# Editing a minibinder against a DUF4136 protein

Let's begin with an arginine. It sits on a helix of our target, the DUF4136 domain-containing protein from Hahella sp. CCB-MM4, with an aspartate next door and a hydrophobic patch alongside. Facing it is a helical minibinder of 91 residues. Nobody has measured binding here: every structure and outcome comes from a computer prediction.

Here is the target: MKRLKYSLLSMLLLGCSDEEYGFKPSDDVLANNYFEQYLKDAGIPYSKNPDGFFLSDKNNIERMRPLASKANEKVLSTSSVRISGECEESIVMSMIKDTDLIYDWSSDGDAAVIRTNKADADRANLLGIISIAKRDCTD

And here is the starting binder: MSRYERRLLFELEALSNPPIARYMARRYGDEDLEEVVLRYLRSEEVRREVRERLLEEAEEYRDSREPGSAREDFRIVARIAREVLERRARR

That arginine is Arg135, its neighbour is Asp136, and the patch includes Ile91, Met95, Ile129 and Ile132. The binder meets them mainly through helices 1 and 2. Every target residue I name is numbered 91 or above, and every binder residue is numbered lower.

We compare each variant with the reference, the best design so far, and keep its edits only if it does better.

## Phe10Leu and Glu11His

On binder helix 1, Phe10 rests against the target's Ser131 and Ile132, while Glu11 forms a salt bridge with Arg135. With both replaced, predicted affinity is far lower. No reliable bound arrangement emerges. Losing the ring, the negative charge or both could be responsible.

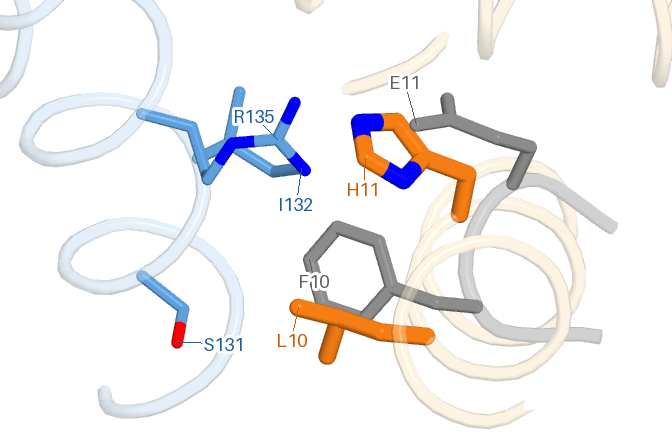
Phe10Leu and Glu11His near Ser131, Ile132 and Arg135, with old side chains gray, new ones orange and target residues blue. In every panel, a dashed line is a polar contact in that particular model; the text goes by what most predictions agree on, which may be fewer bonds.

## Phe10Tyr and Tyr23Phe

Phe10, lying on Ser131 and Ile132, gains a hydroxyl. Tyr23 on helix 2, which touches Ile91, Met95, Ile132 and Asp136 and hydrogen-bonds to that aspartate, loses one. The modelled interface deteriorates.

Tyr10 hydrogen-bonds to Ser131 and touches Ile132 and Arg135, but Phe23 keeps only Ile91 and Met95, and the binder's Tyr28 loses its hydrogen bond to Arg135. The lost polar contacts may outweigh the new one.

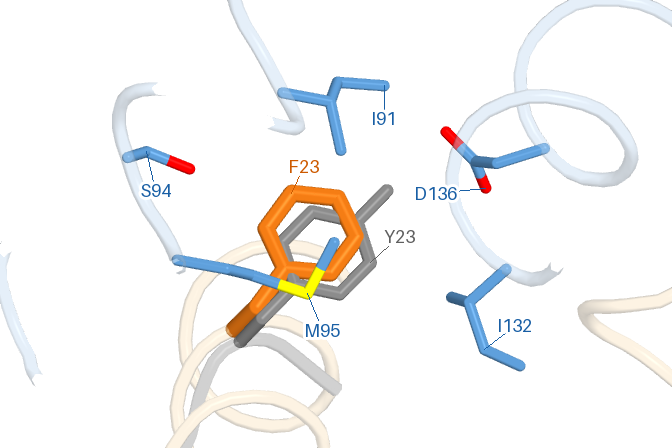
Tyr23Phe with target residues Ile91, Met95, Ile132 and Asp136.

## Glu11Lys and Arg27Lys

Glu11 pairs with Arg135, and Arg27 on helix 2 forms a salt bridge with Asp136. With lysine at both positions, the variant is predicted to bind far more weakly. Its placement is uncertain. I suspect the charge reversal facing Arg135, though the edits aren't separated.

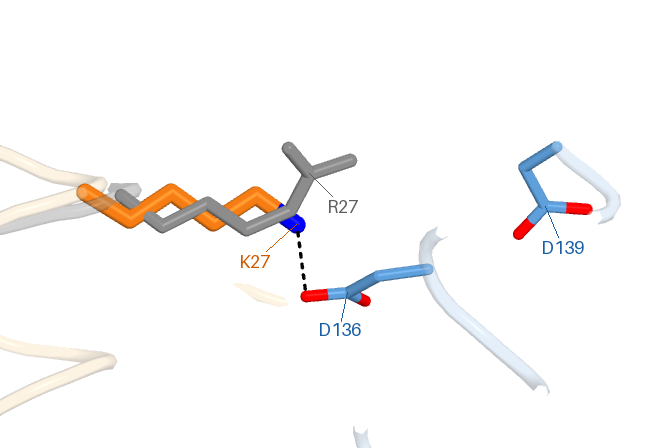
Arg27Lys beside the target's Asp136 and Asp139.

## Tyr23Arg and Ala70Pro

Tyr23 spans the hydrophobic patch and Asp136, while Ala70 on helix 5 touches Arg135. This pair comes out far behind in the prediction, with no dependable complex to inspect. A charge over the patch could be costly, and so could proline in a helix.

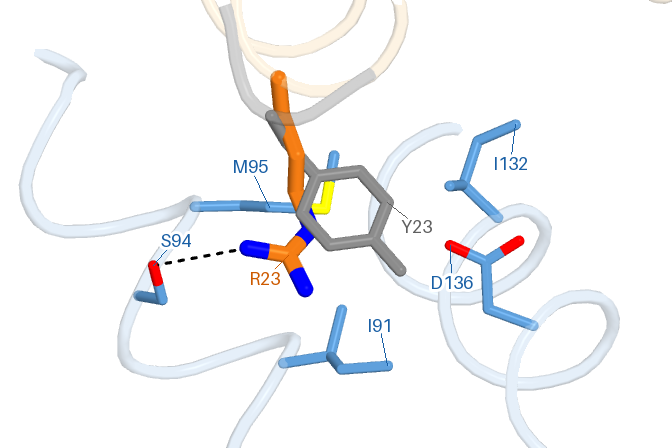
Tyr23Arg among target residues Ile91, Met95, Ile132 and Asp136.

## Ile20Met and Tyr23Ile

Ile20 on helix 2 nestles against Met95, Gly128, Ile129 and Ile132, a turn from where Tyr23 covers the patch. The modelled interface deteriorates sharply, and the binder finds no convincing position. Both replacements are hydrophobic, so shape or the tyrosine's hydrogen bond probably matters too.

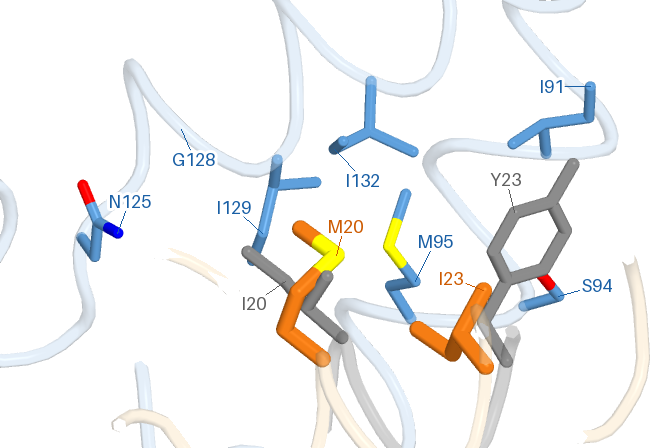
Ile20Met and Tyr23Ile laid onto the earlier design's pose, near target residues Ile91, Met95, Ile129 and Ile132.

## Ala70Arg

Now Ala70, which touches Arg135, changes alone. Predicted affinity is about the same, so the reference stands. Arg70 still lies against Arg135 but brings a like charge close, and perhaps packing and repulsion offset each other.

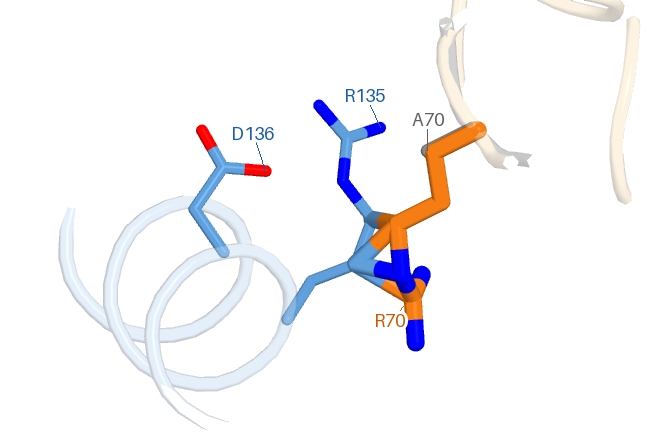
Ala70Arg beside the target's Arg135 and Asp136.

## Pro19Lys

Pro19, early in helix 2, sits against Asp98 and Thr99. The lysine variant is predicted to bind much more weakly and cannot be placed with confidence. Proline's compact, rigid ring may offer a fit that lysine cannot, even with an aspartate nearby.

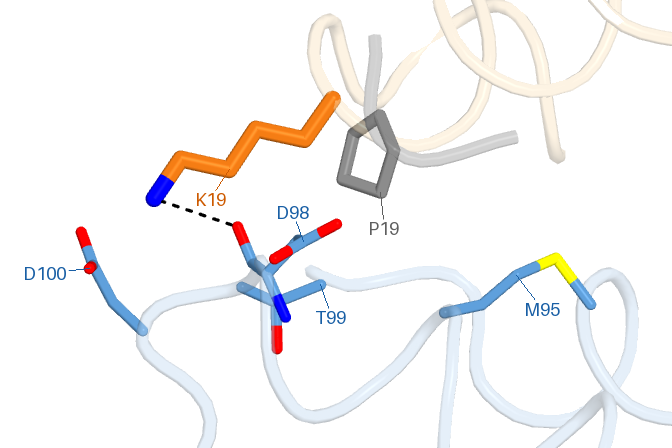
Pro19Lys with target residues Met95, Asp98, Thr99 and Asp100.

## Ala14Met

Ala14 on helix 1 only grazes Ile132. With methionine there, the modelled interface improves, and this becomes the reference. Met14 reaches Gly128 and Ile132. Glycine has no side chain, so the longer nonpolar residue plausibly fills room left above it.

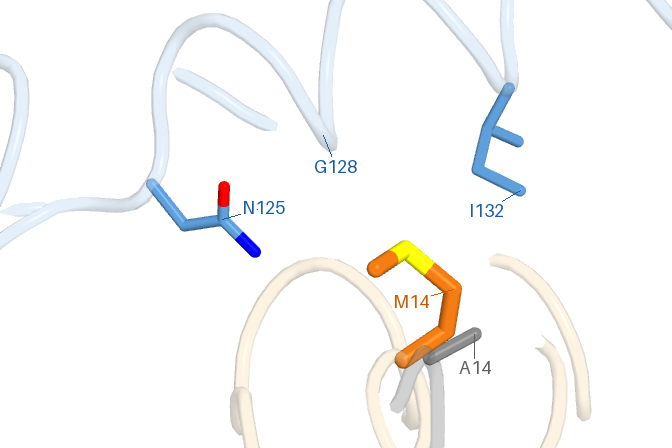
Ala14Met facing the target's Asn125, Gly128 and Ile132.

## Glu11Ile

Here Glu11, the salt-bridge partner of Arg135, is the only residue edited. Predicted affinity is lower. Ile11 hardly reaches the arginine. The binder's Asp73 now pairs with Arg135, but its positive Arg7 also comes close, so the substitute bridge seems an incomplete replacement.

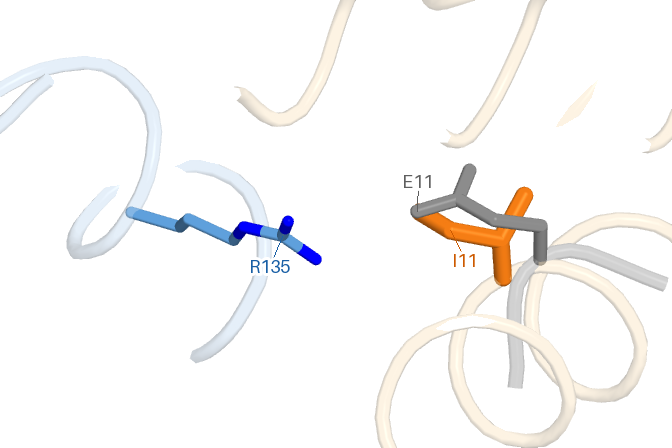
Glu11Ile beside the target's Arg135.

## Ser69Pro and Phe74His

Ser69 lies in a binder loop and Phe74 on helix 5, and neither touches the target consistently. The variant comes out ahead in the prediction, and both edits join the reference.

The new residues make no lasting target contact either. Elsewhere, Glu13 gains a hydrogen bond to Asn125, and Ala70 leaves Arg135. Proline might stiffen the loop, but the contacts don't tell us which edit helps.

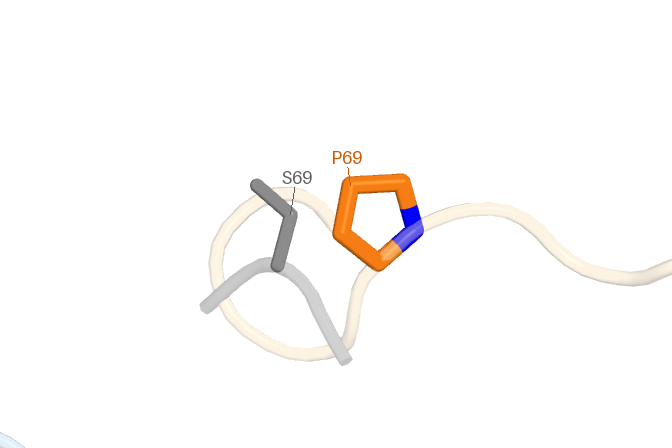
Ser69Pro, with no target residue close enough to draw.

## Ala25Leu and Gly68Pro

Ala25 on helix 2 and Gly68 in the loop also lack regular contact with the target. This variant is predicted to bind more tightly, and we carry both edits forward. Leu25 and Pro68 stay off the interface, while Arg27 settles against Asp136. The benefit may be indirect, through a better-braced binder.

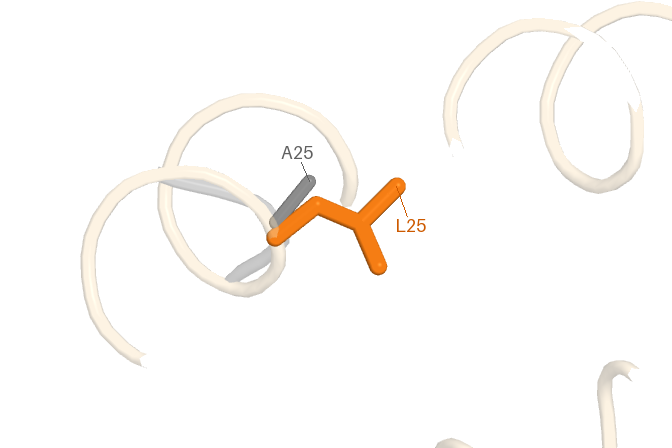
Ala25Leu, with no target residue within drawing range.

## Glu11Leu and Tyr23Thr

We return to Glu11, paired with Arg135, and Tyr23, stretched across the patch to Asp136. Predicted affinity falls steeply, and no trustworthy binding geometry remains. Removing a salt bridge while shrinking a central side chain probably takes away too much.

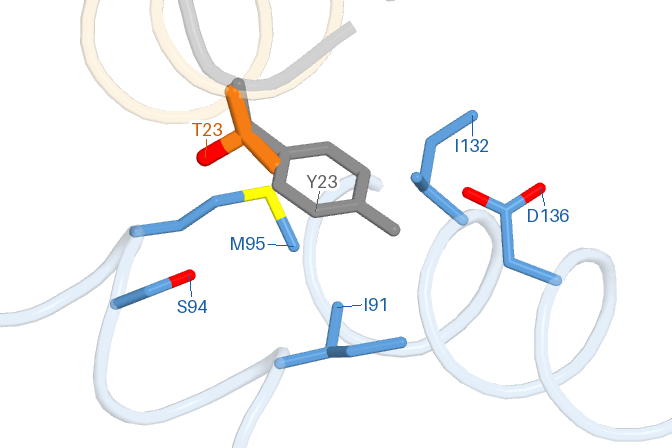
Tyr23Thr laid onto the earlier design's pose, with target residues Ile91, Met95, Ile132 and Asp136.

## Glu13Leu and Ile20Val

Glu13 on helix 1 hydrogen-bonds to Asn125, and Ile20 now rests on Met95, Gly128 and Ile129. In the prediction, this variant finishes far behind.

Leu13 merely brushes Asn125, and Val20 loses Gly128. Arg26 replaces Arg22 as the partner of Asp98, and Tyr28 loses its bond to Arg135. Either the missing polar group or the shorter side chain could unsettle the fit.

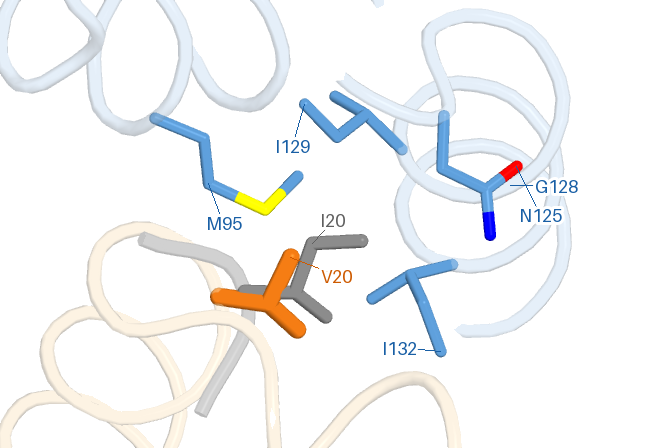
Ile20Val near the target's Met95, Gly128, Ile129 and Ile132.

## Tyr23Ala

This time Tyr23 changes alone, at its post against Ile91, Met95, Ile132 and Asp136. The modelled interface deteriorates greatly.

Ala23 touches just Met95 and Asp98. Farther away, the hydrogen bonds from Glu13 to Asn125 and from Asn17 to the Ala124 backbone disappear. That suggests the tyrosine helps seat the whole binder.

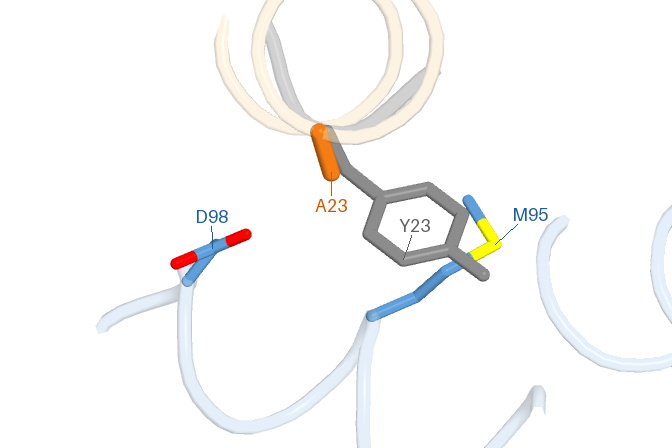
Tyr23Ala with the old binder laid onto the new pose, beside target residues Met95 and Asp98.

## Phe10Leu and Tyr23Asn

Both original rings touch Ile132, with Phe10 also on Ser131 and Tyr23 extending over the patch. Predicted affinity is much lower.

The binder shifts, and Leu10 only skims the target. Asn23 touches Met95 and hydrogen-bonds to Ser94 and Asp98, while Ile20 loses Met95 and Gly128. The new hydrogen bonds apparently cannot repay the lost packing.

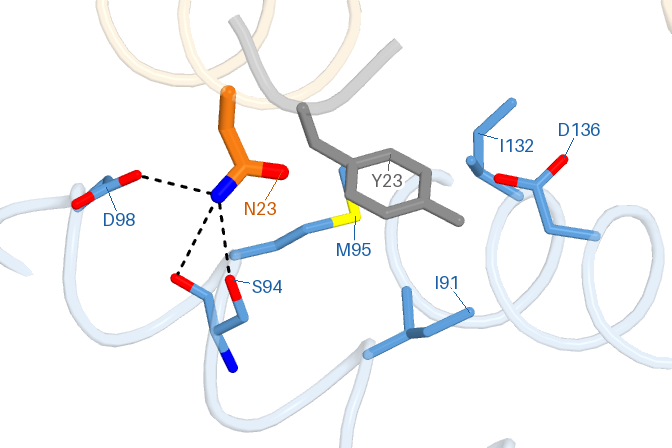
Tyr23Asn with target residues Ser94, Met95, Asp98 and Asp136.

## Met24Thr and Arg27Leu

On helix 2, Met24 leans on Ile132 and Arg27 on Asp136. Editing both gives a variant predicted to bind far more weakly.

Thr24 loses steady contact, Leu27 scarcely meets Asp136, and Tyr28 loses its hydrogen bonds to Arg135 and Asp136. The cost could come from uncovering Ile132, disturbing that charged edge, or both.

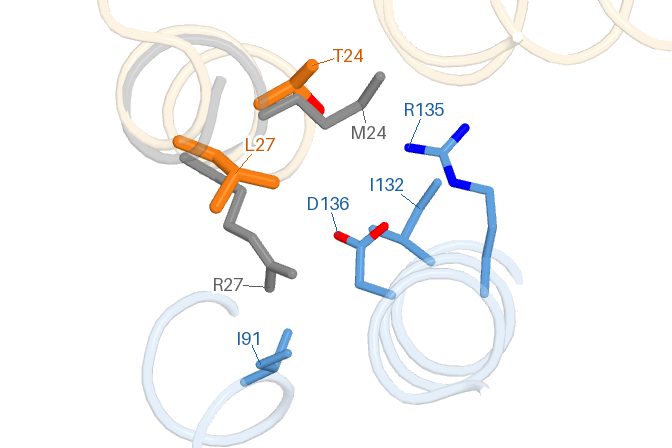
Met24Thr and Arg27Leu near the target's Ile91, Ile132, Arg135 and Asp136.

## Glu11Gln and Tyr28Arg

Glu11 bridges to Arg135, and Tyr28 on helix 2 hydrogen-bonds to both Arg135 and Asp136. The prediction puts this variant far behind. Gln11 makes only glancing contact, and Arg28 brings positive charge close to Arg135. We have probably traded attraction for repulsion.

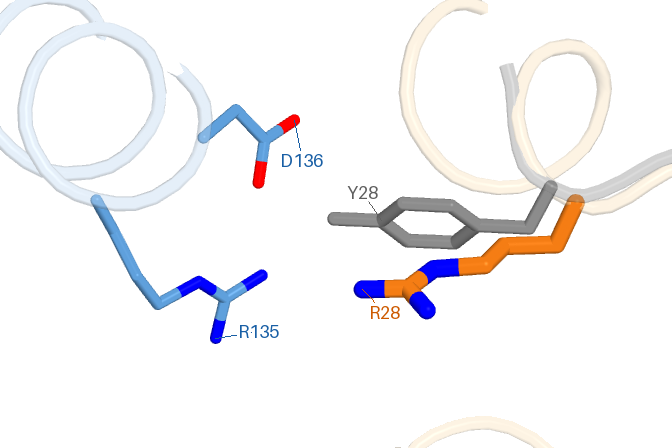
Tyr28Arg beside the target's Arg135 and Asp136.

## Arg27Thr

Arg27, resting against Asp136, now changes by itself. Predicted affinity is essentially unchanged, and the reference keeps arginine. Thr27 has no persistent target contact, so that packing looks dispensable. For Met24Thr with Arg27Leu, this points toward the loss of Met24 or a problem specific to leucine.

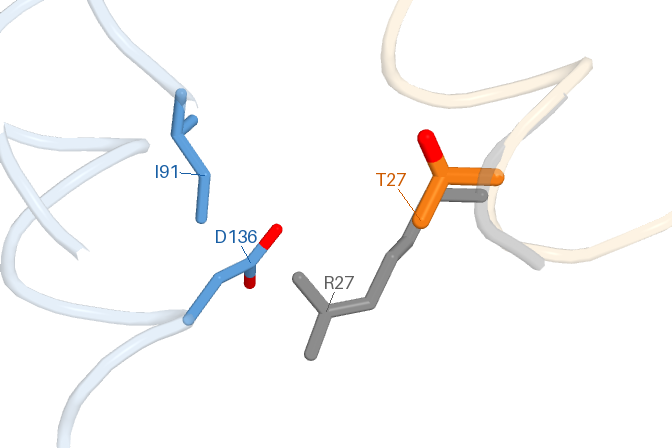
Arg27Thr with target residues Ile91 and Asp136.

## Glu13Gln and Tyr23Arg

Glu13 bonds to Asn125, while Tyr23 covers the patch and bonds to Asp136. The modelled interface deteriorates severely.

Arg23 does reach Ile91, Met95 and Ile132, and it forms a salt bridge with Asp136. But Gln13 hardly meets Asn125, Phe10 leaves Ile132, Pro19 leaves Thr99, and Arg22 loses its bridge to Asp98. A reasonable local fit may disturb the wider one, though either edit could be the cause.

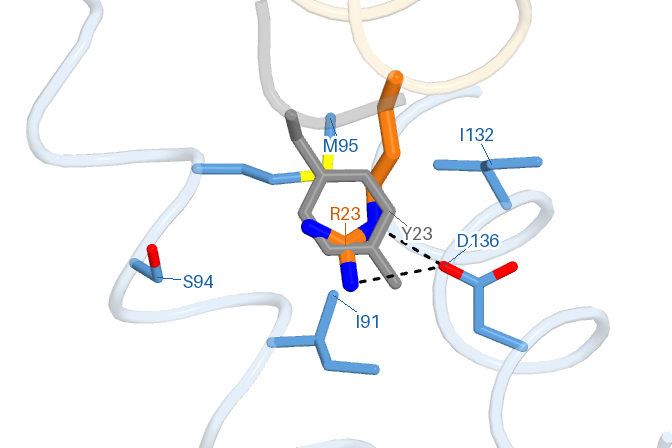
Tyr23Arg against the target's Ile91, Met95, Ile132 and Asp136.

## Ala14Met, Ala25Leu, Gly68Pro, Ser69Pro and Phe74His together

The best design overall carries these five edits. It comes out far ahead of the start in the prediction, with a confidently modelled interface.

Here is its sequence: MSRYERRLLFELEMLSNPPIARYMLRRYGDEDLEEVVLRYLRSEEVRREVRERLLEEAEEYRDSREPPPAREDHRIVARIAREVLERRARR

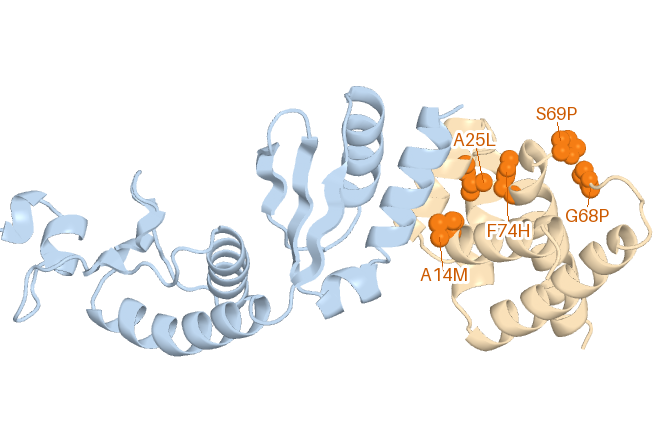
The whole final complex, with the target pale blue, the binder pale orange and side chains that differ from the start as orange spheres.

So what does this target want? The predictions favor well-fitted nonpolar packing at the centre: Tyr23 across the patch with its hydroxyl reaching Asp136, Met14 over Gly128 and Ile132, and compact Pro19 against Asp98 and Thr99. Aromatic Phe10 and aliphatic Ile20 and Met24 complete that surface, although their evidence comes from paired edits.

Around the edge, they favor an acidic residue at position 11 facing Arg135. The best model also keeps Tyr28 bonded to Arg135 and Asp136, Glu13 to Asn125, Asn17 to the Ala124 backbone, and Arg22 paired with Asp98. Position 27 tolerates threonine, and position 70 tolerates arginine in the starting design. Away from the interface, the loop prolines are favored in combination with Leu25 and His74.

What the predictions discourage is shrinking the central side chains, putting positive charge at 11, 19, 23 or 28, and leaving the target's Arg135 without its glutamate partner.